# Substitutions in a minibinder against a Rap1a domain protein

The target is a Rap1a immunity protein domain-containing protein from Bradyrhizobium erythrophlei.

Target sequence: MRRTSLTVALIVDLSVPAFGGYIGSYADWRDLSAEQKSGYMMGAYDLGLNTMIENDLYSEANMRGISSCTQQSKLNSGMLVRLVETYYAQNPDSWTLPPSQVLTTGLFAMCKTYINNFRRAKGLDLLK

Starting binder sequence: NLTIEEILEEAKEEFVEEEGLDADDVEIEELMDNFFSLTAEDAVLLVILYDDEDGDLQANAATFPKSDAQ

The predicted pose of the binder on its target:
Amino acid sequence: MRRTSLTVALIVDLSVPAFGGYIGSYADWRDLSAEQKSGYMMGAYDLGLNTMIENDLYSEANMRGISSCTQQSKLNSGMLVRLVETYYAQNPDSWTLPPSQVLTTGLFAMCKTYINNFRRAKGLDLLK
Amino acid sequence: NLTIEEILEEAKEEFVEEEGLDADDVEIEELMDNFFSLTAEDAVLLVILYDDEDGDLQANAATFPKSDAQ
């Protein structure tokens, strides 16, 4: 429901941005320098790992799996940048997605075995 | 104890088998230290190399299919 009756489209646009993100797409990502991309990936990674949904076994298994994977594989921020760039290159349909979401998707693929070890231990459904 | 070349060759053999590829159509590129891509027409395999707790070289790999591949 719009709070004021300007138009439905205008009220939707004015109500609340769905996010506070500054880099919203592949196009925005491409404009970043290498140092900006690396710093962005460190921030997105750290926030993603530190955002746990309390009492959600899937959230815990996913976060523990990604953390174990990145620590064991010694993933650094440059590797996260290359992971995201490879994902965008292979998936043009993803160019409308923010790089933070692309990073999450790429890490789920890269770390699938680690995530599934934790999911299996908790009796959860495994990633395909 | 495997070498980098031996691990990449094993990864390539698994990649070509799983994706139904011709080994001659797979190109290997070093993206950066310990990070490689094995690129085919319809997919790419990313391979991260690391030393395990015993000091043995291991691989962590994932395949990304190409969307709307030509």

Every structure and binding outcome here is a computed prediction, not a measurement.

## Trial 1: F35W and F64M

Binder F35 rests against target M79 and R82, while binder F64 sits among target L83, T86, Y87, G106 and A109. Substituting both brings a large predicted loss. The variant has no reliable bound pose, and either the bulkier ring at 35 or the missing ring at 64 could be responsible.

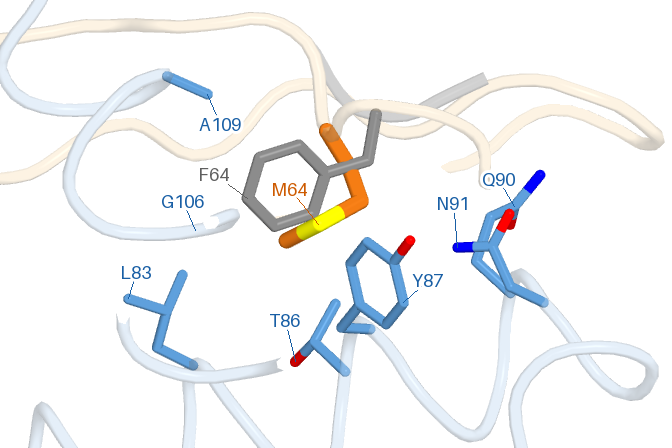
F64M beside target L83, T86, Y87 and A109, with the old side chain gray, the new one orange and target residues blue. Dashes in these pictures mark polar contacts in a single prediction; the description keeps to bonds found in a majority of the models.

## Trial 2: P65S and S67M

Binder P65 grazes target Q90 and N91. In the following loop, S67 shares a backbone hydrogen bond with target Q90 and touches N91. The modelled interaction gets much weaker, with no dependable placement of the binder. Losing proline's rigidity or enlarging residue 67 might upset that backbone pairing.

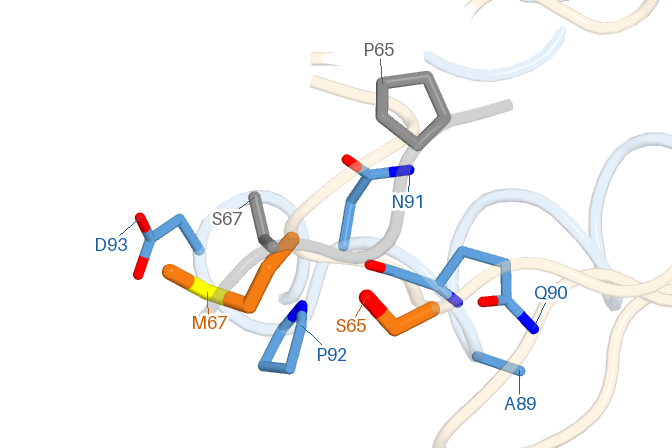
P65S and S67M, overlaid on the earlier pose, near target Q90, N91 and P92.

## Trial 3: D51E

D51, on the binder's third strand, only brushes target K74. Lengthening it to glutamate gives a predicted gain, and the substitution is carried forward.

E51 also hardly reaches K74. Elsewhere, binder M32 and A69 pick up target R82 and P92, while binder L46 and S67 let go of target M110 and N91. These scattered shifts offer no clear explanation.

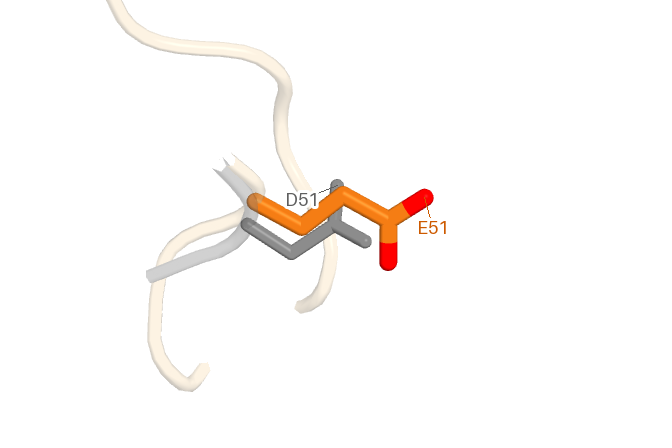
D51E, with no target residue close enough to draw.

## Trial 4: F35L and A62P

Binder F35 covers target M79 and R82, and A62, on the binder's fourth strand, lies against target A109 and M110. Compared with the best design so far, the predicted loss is large, and no trustworthy pose emerges. Proline lacks a backbone NH and often disrupts strands, but removing the ring at 35 could also contribute.

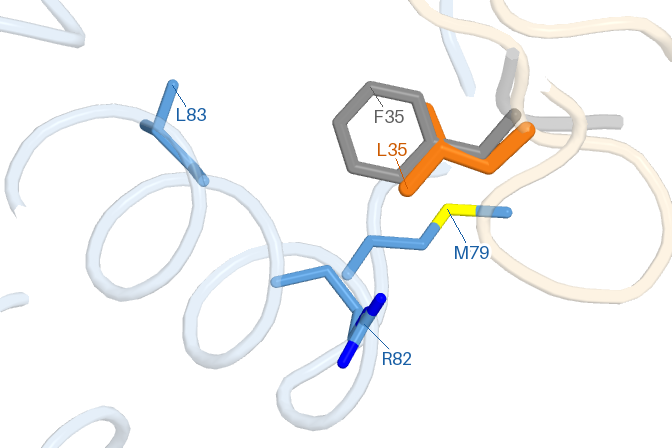
F35L beside target M79, R82 and L83.

## Trial 5: P65L

In the best design so far, the backbone of binder P65 hydrogen-bonds to target N91. With leucine, the modelled interaction gets weaker. L65 merely skims target Q90 and N91, and binder K66 and A69 lose their contacts with target Q90 and P92, although binder Y50 gains a hydrogen bond to target Y114. Proline probably helps shape the adjoining loop.

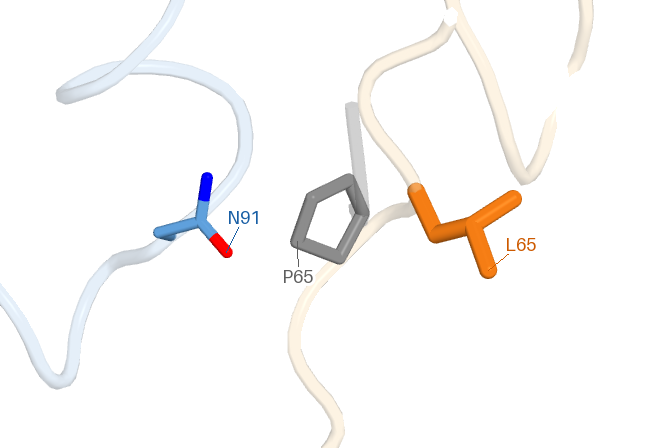
P65L next to target N91.

## Trial 6: F35W

Binder F35, on the second strand facing target M79 and R82, now becomes tryptophan on its own. A large predicted loss follows, without a credible pose. This substitution alone could therefore account for trial 1, leaving the effect of F64M unknown. The indole may be too large for the site.

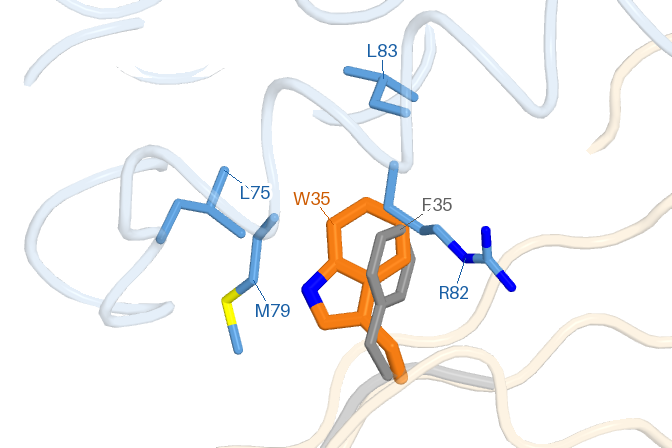
F35W among target L75, M79, R82 and L83.

## Trial 7: K66R

Binder loop residue K66 leans on target Q90. Arginine makes the modelled interaction stronger and joins D51E in the best design so far.

R66 keeps the contact and adds a hydrogen bond to Q90, while binder L31 settles against target R82. The guanidinium group preserves the positive charge and offers more hydrogen-bonding geometries, which plausibly suits the target's glutamine.

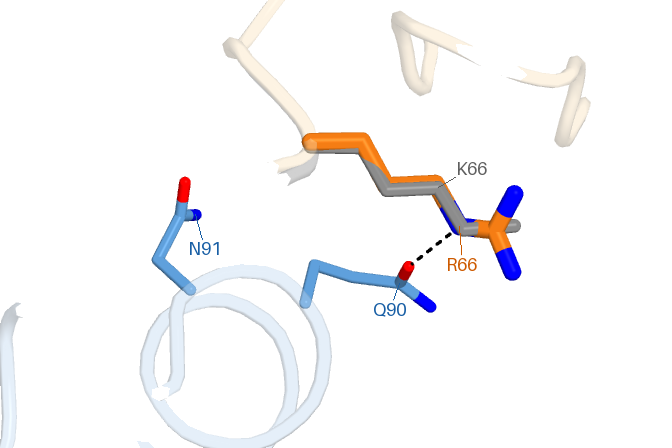
K66R beside target Q90 and N91.

## Trial 8: E51Q

Binder E51 now makes a backbone hydrogen bond to target K74. Swapping its acid for an amide leaves the modelled interaction about the same, so E51 stays. Q51 has only marginal contact with K74, suggesting that neither the charge nor that bond matters much.

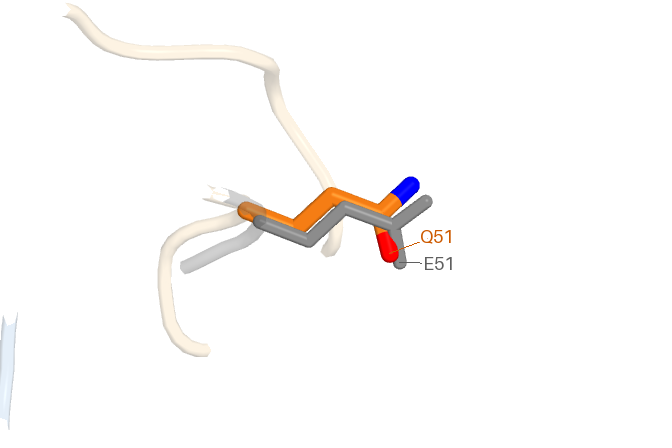
E51Q, with no target residue within drawing range.

## Trial 9: L46F

L46, on the binder's third strand, touches target T86. Phenylalanine here produces a large predicted loss.

The ring reaches target L83 and M110 as well as T86, and binder E29 gains a salt bridge to target R82. However, binder F64 loses target A109 and M110, and binder P65 loses its bond to target N91. The added ring seems to disturb its neighbours' fit.

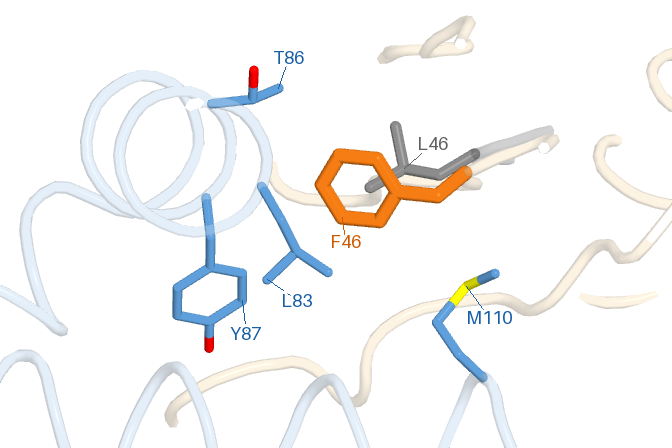
L46F among target L83, T86, Y87 and M110.

## Trial 10: Y50Q

Binder Y50 lies across target Q72 and S73. The modelled interaction becomes far weaker with glutamine. Q50 retains only S73, and binder N60 loses its hydrogen bond to the backbone of target M110. A flexible amide is probably a poor replacement for a broad, flat ring.

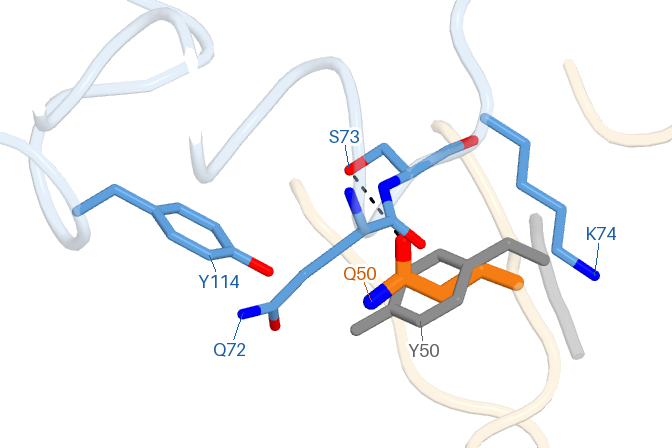
Y50Q near target Q72, S73, K74 and Y114.

## Trial 11: D33Y and A61S

Binder D33, in a loop, and A61, on the fourth strand, make only glancing contact with target M79 and M110, respectively. Together the substitutions yield a predicted loss. Both new residues stay just as peripheral, so the contacts neither explain the result nor single out a cause.

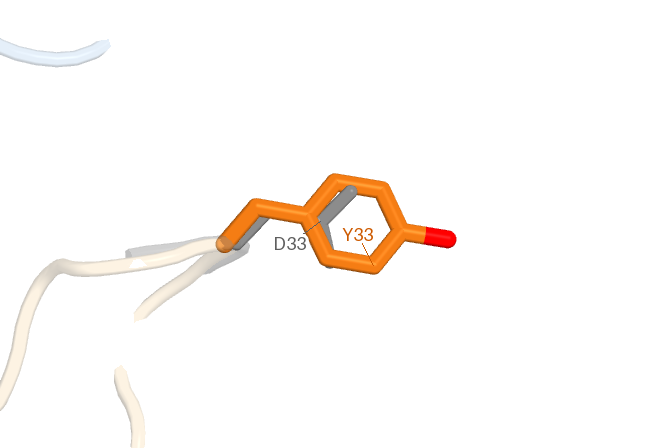
D33Y, with no target residue near enough to show.

## Trial 12: P65E

Binder P65, whose backbone bonds to target N91, becomes glutamate. The result is a predicted loss. The bond disappears and packing shifts: binder L46 gains target L83 and M110 as binder F35 and F64, respectively, lose them. Since leucine and glutamate both cost that bond, the loss of proline's constrained backbone is the likelier cause.

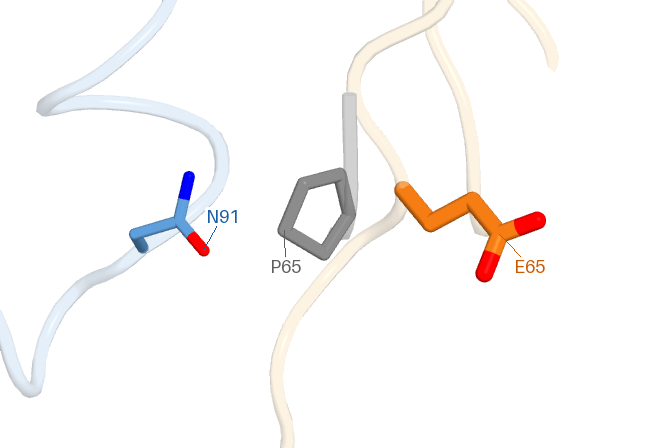
P65E next to target N91.

## Trial 13: M32E and I48V

M32, on the binder's first strand, contacts target G78, M79 and R82. Binder I48 touches target L75, M79 and M110. The modelled interaction gets stronger, and both substitutions are kept.

E32 preserves methionine's contacts and adds a salt bridge to target R82. The smaller V48 holds L75 and M79 but releases M110. Binder F64 gains a backbone hydrogen bond to target Q90, while binder P65 loses its bond to target N91. The salt bridge is an appealing explanation, but this trial cannot separate the two substitutions.

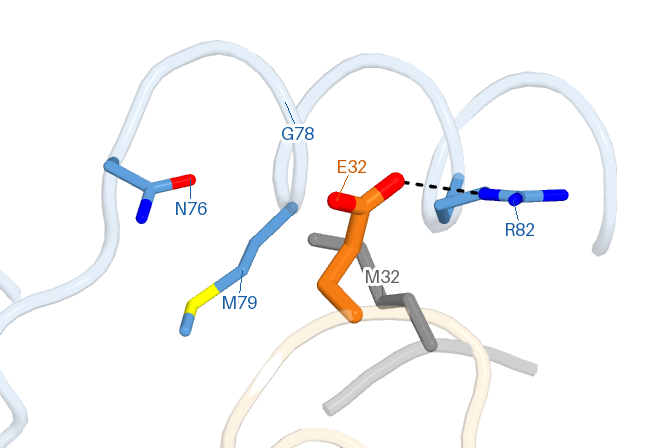
M32E beside target G78, M79 and R82.

## Trial 14: V44E and Y50L

On the binder's third strand, V44 meets target T86 and Q90, and Y50 meets target Q72 and S73. The pair causes a large predicted loss and leaves the pose uncertain. Partly burying a charge at 44 and removing the ring at 50 are both plausible causes.

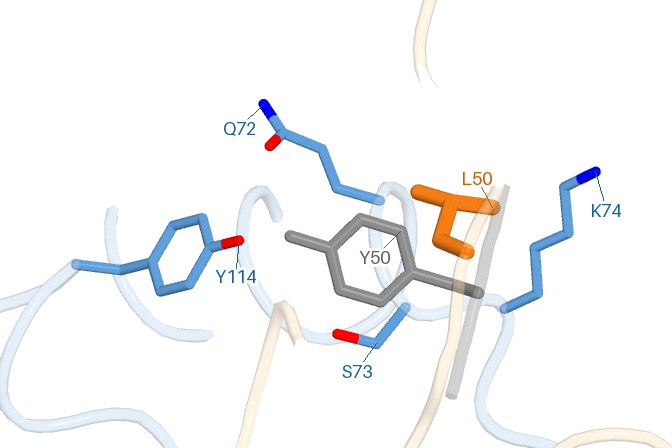
Y50L near target Q72, S73, K74 and Y114.

## Trial 15: E32D

Binder E32 lies along target G78 and M79 and pairs with the charge of R82. Shortening it by one methylene makes the modelled interaction weaker.

D32 touches only M79. The salt bridge is gone, as is the backbone hydrogen bond from binder L31 to target R82. Negative charge apparently needs glutamate's reach to be useful here.

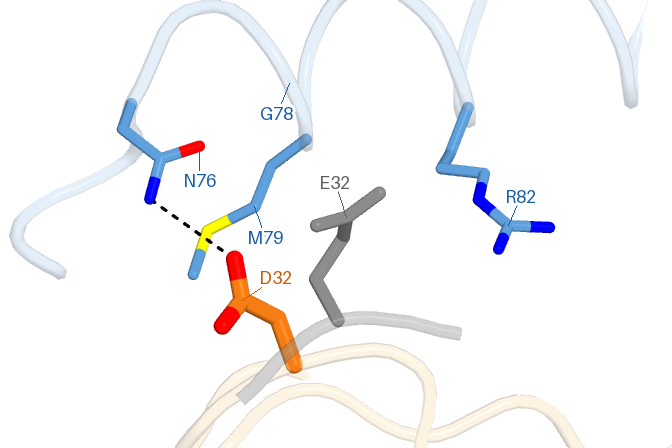
E32D beside target G78, M79 and R82.

## Trial 16: Y50N

Asparagine replaces binder Y50 against target Q72 and S73. The predicted loss is large. N50 still touches both residues, so the contacts alone do not explain it. As with glutamine, a small amide may cover too little surface.

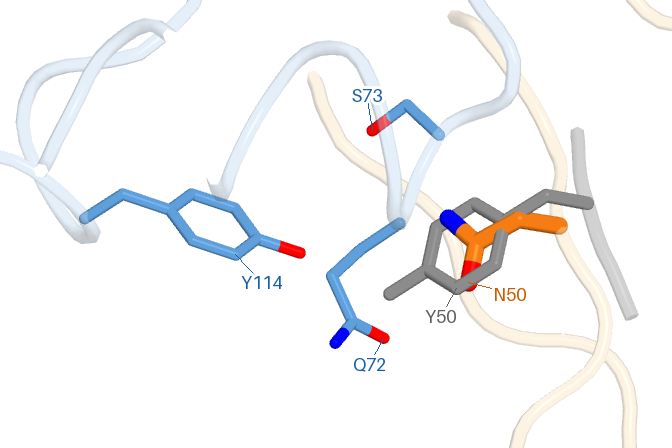
Y50N near target Q72, S73 and Y114.

## Trial 17: L46I

Binder L46 now sits against target L83 and T86. Its isomer isoleucine leaves the modelled interaction much weaker.

I46 keeps both contacts and adds target M110, but binder E32 slips off target G78 and M79, and binder F64 loses its backbone bond to target Q90. As with L46F, a different shape at this position appears to unsettle the interface elsewhere.

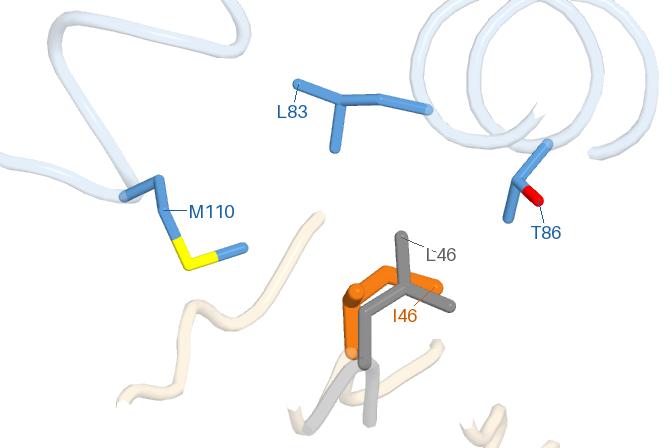
L46I among target L83, T86 and M110.

## Trial 18: Y50F

This substitution removes the hydroxyl from binder Y50, which rests on target Q72 and S73. The modelled interaction is essentially unchanged, and tyrosine stays. F50 keeps both contacts. Set beside the glutamine and asparagine results, this suggests that the ring matters and the hydroxyl is dispensable.

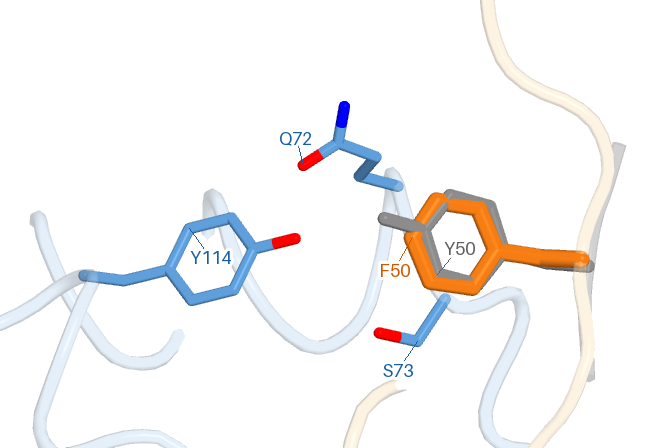
Y50F near target Q72, S73 and Y114.

## The final design and what the target wants

The best design overall carries M32E, I48V, D51E and K66R, for a large predicted gain over the start.

Final sequence: NLTIEEILEEAKEEFVEEEGLDADDVEIEELEDNFFSLTAEDAVLLVVLYEDEDGDLQANAATFPRSDAQ

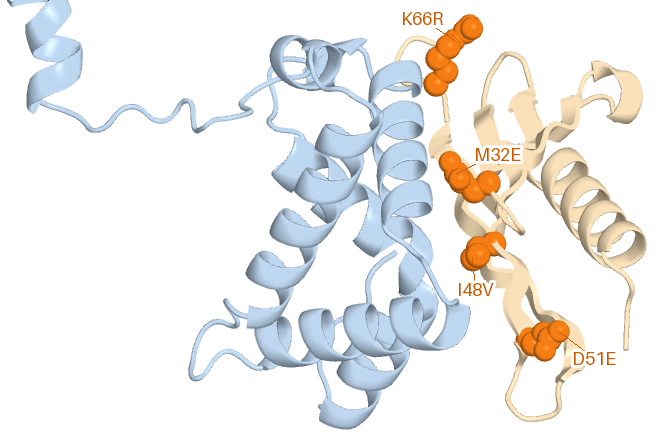
The final complex, with the target pale blue, the binder pale orange and the substituted side chains as orange spheres.

The predictions favor a binder sheet that lays hydrophobic side chains against the target's helices. Binder F35 covers target M79 and R82, binder L46 meets target L83 and T86, and binder F64 meets target L83, Y87 and A109, with the smaller binder residues V44, V48 and A62 completing the patch. Binder position 50 does best with an aromatic ring, either tyrosine or phenylalanine, over target Q72 and S73.

Around this patch, the predictions favor glutamate at binder position 32, long enough to reach target R82, along with proline at 65 and arginine at 66, although neither of the last two is a main contact in the final model. Hydrogen bonds tie binder L31 to target R82, binder N60 to target S73 and M110, and binder F64 and S67 to target Q90.

On the binder, the predictions argue against tryptophan at 35, phenylalanine or isoleucine at 46, amides at 50, a shorter acid at 32 and replacing P65. Extra local contacts do not appear to help when they disturb the fit of the neighbouring residues.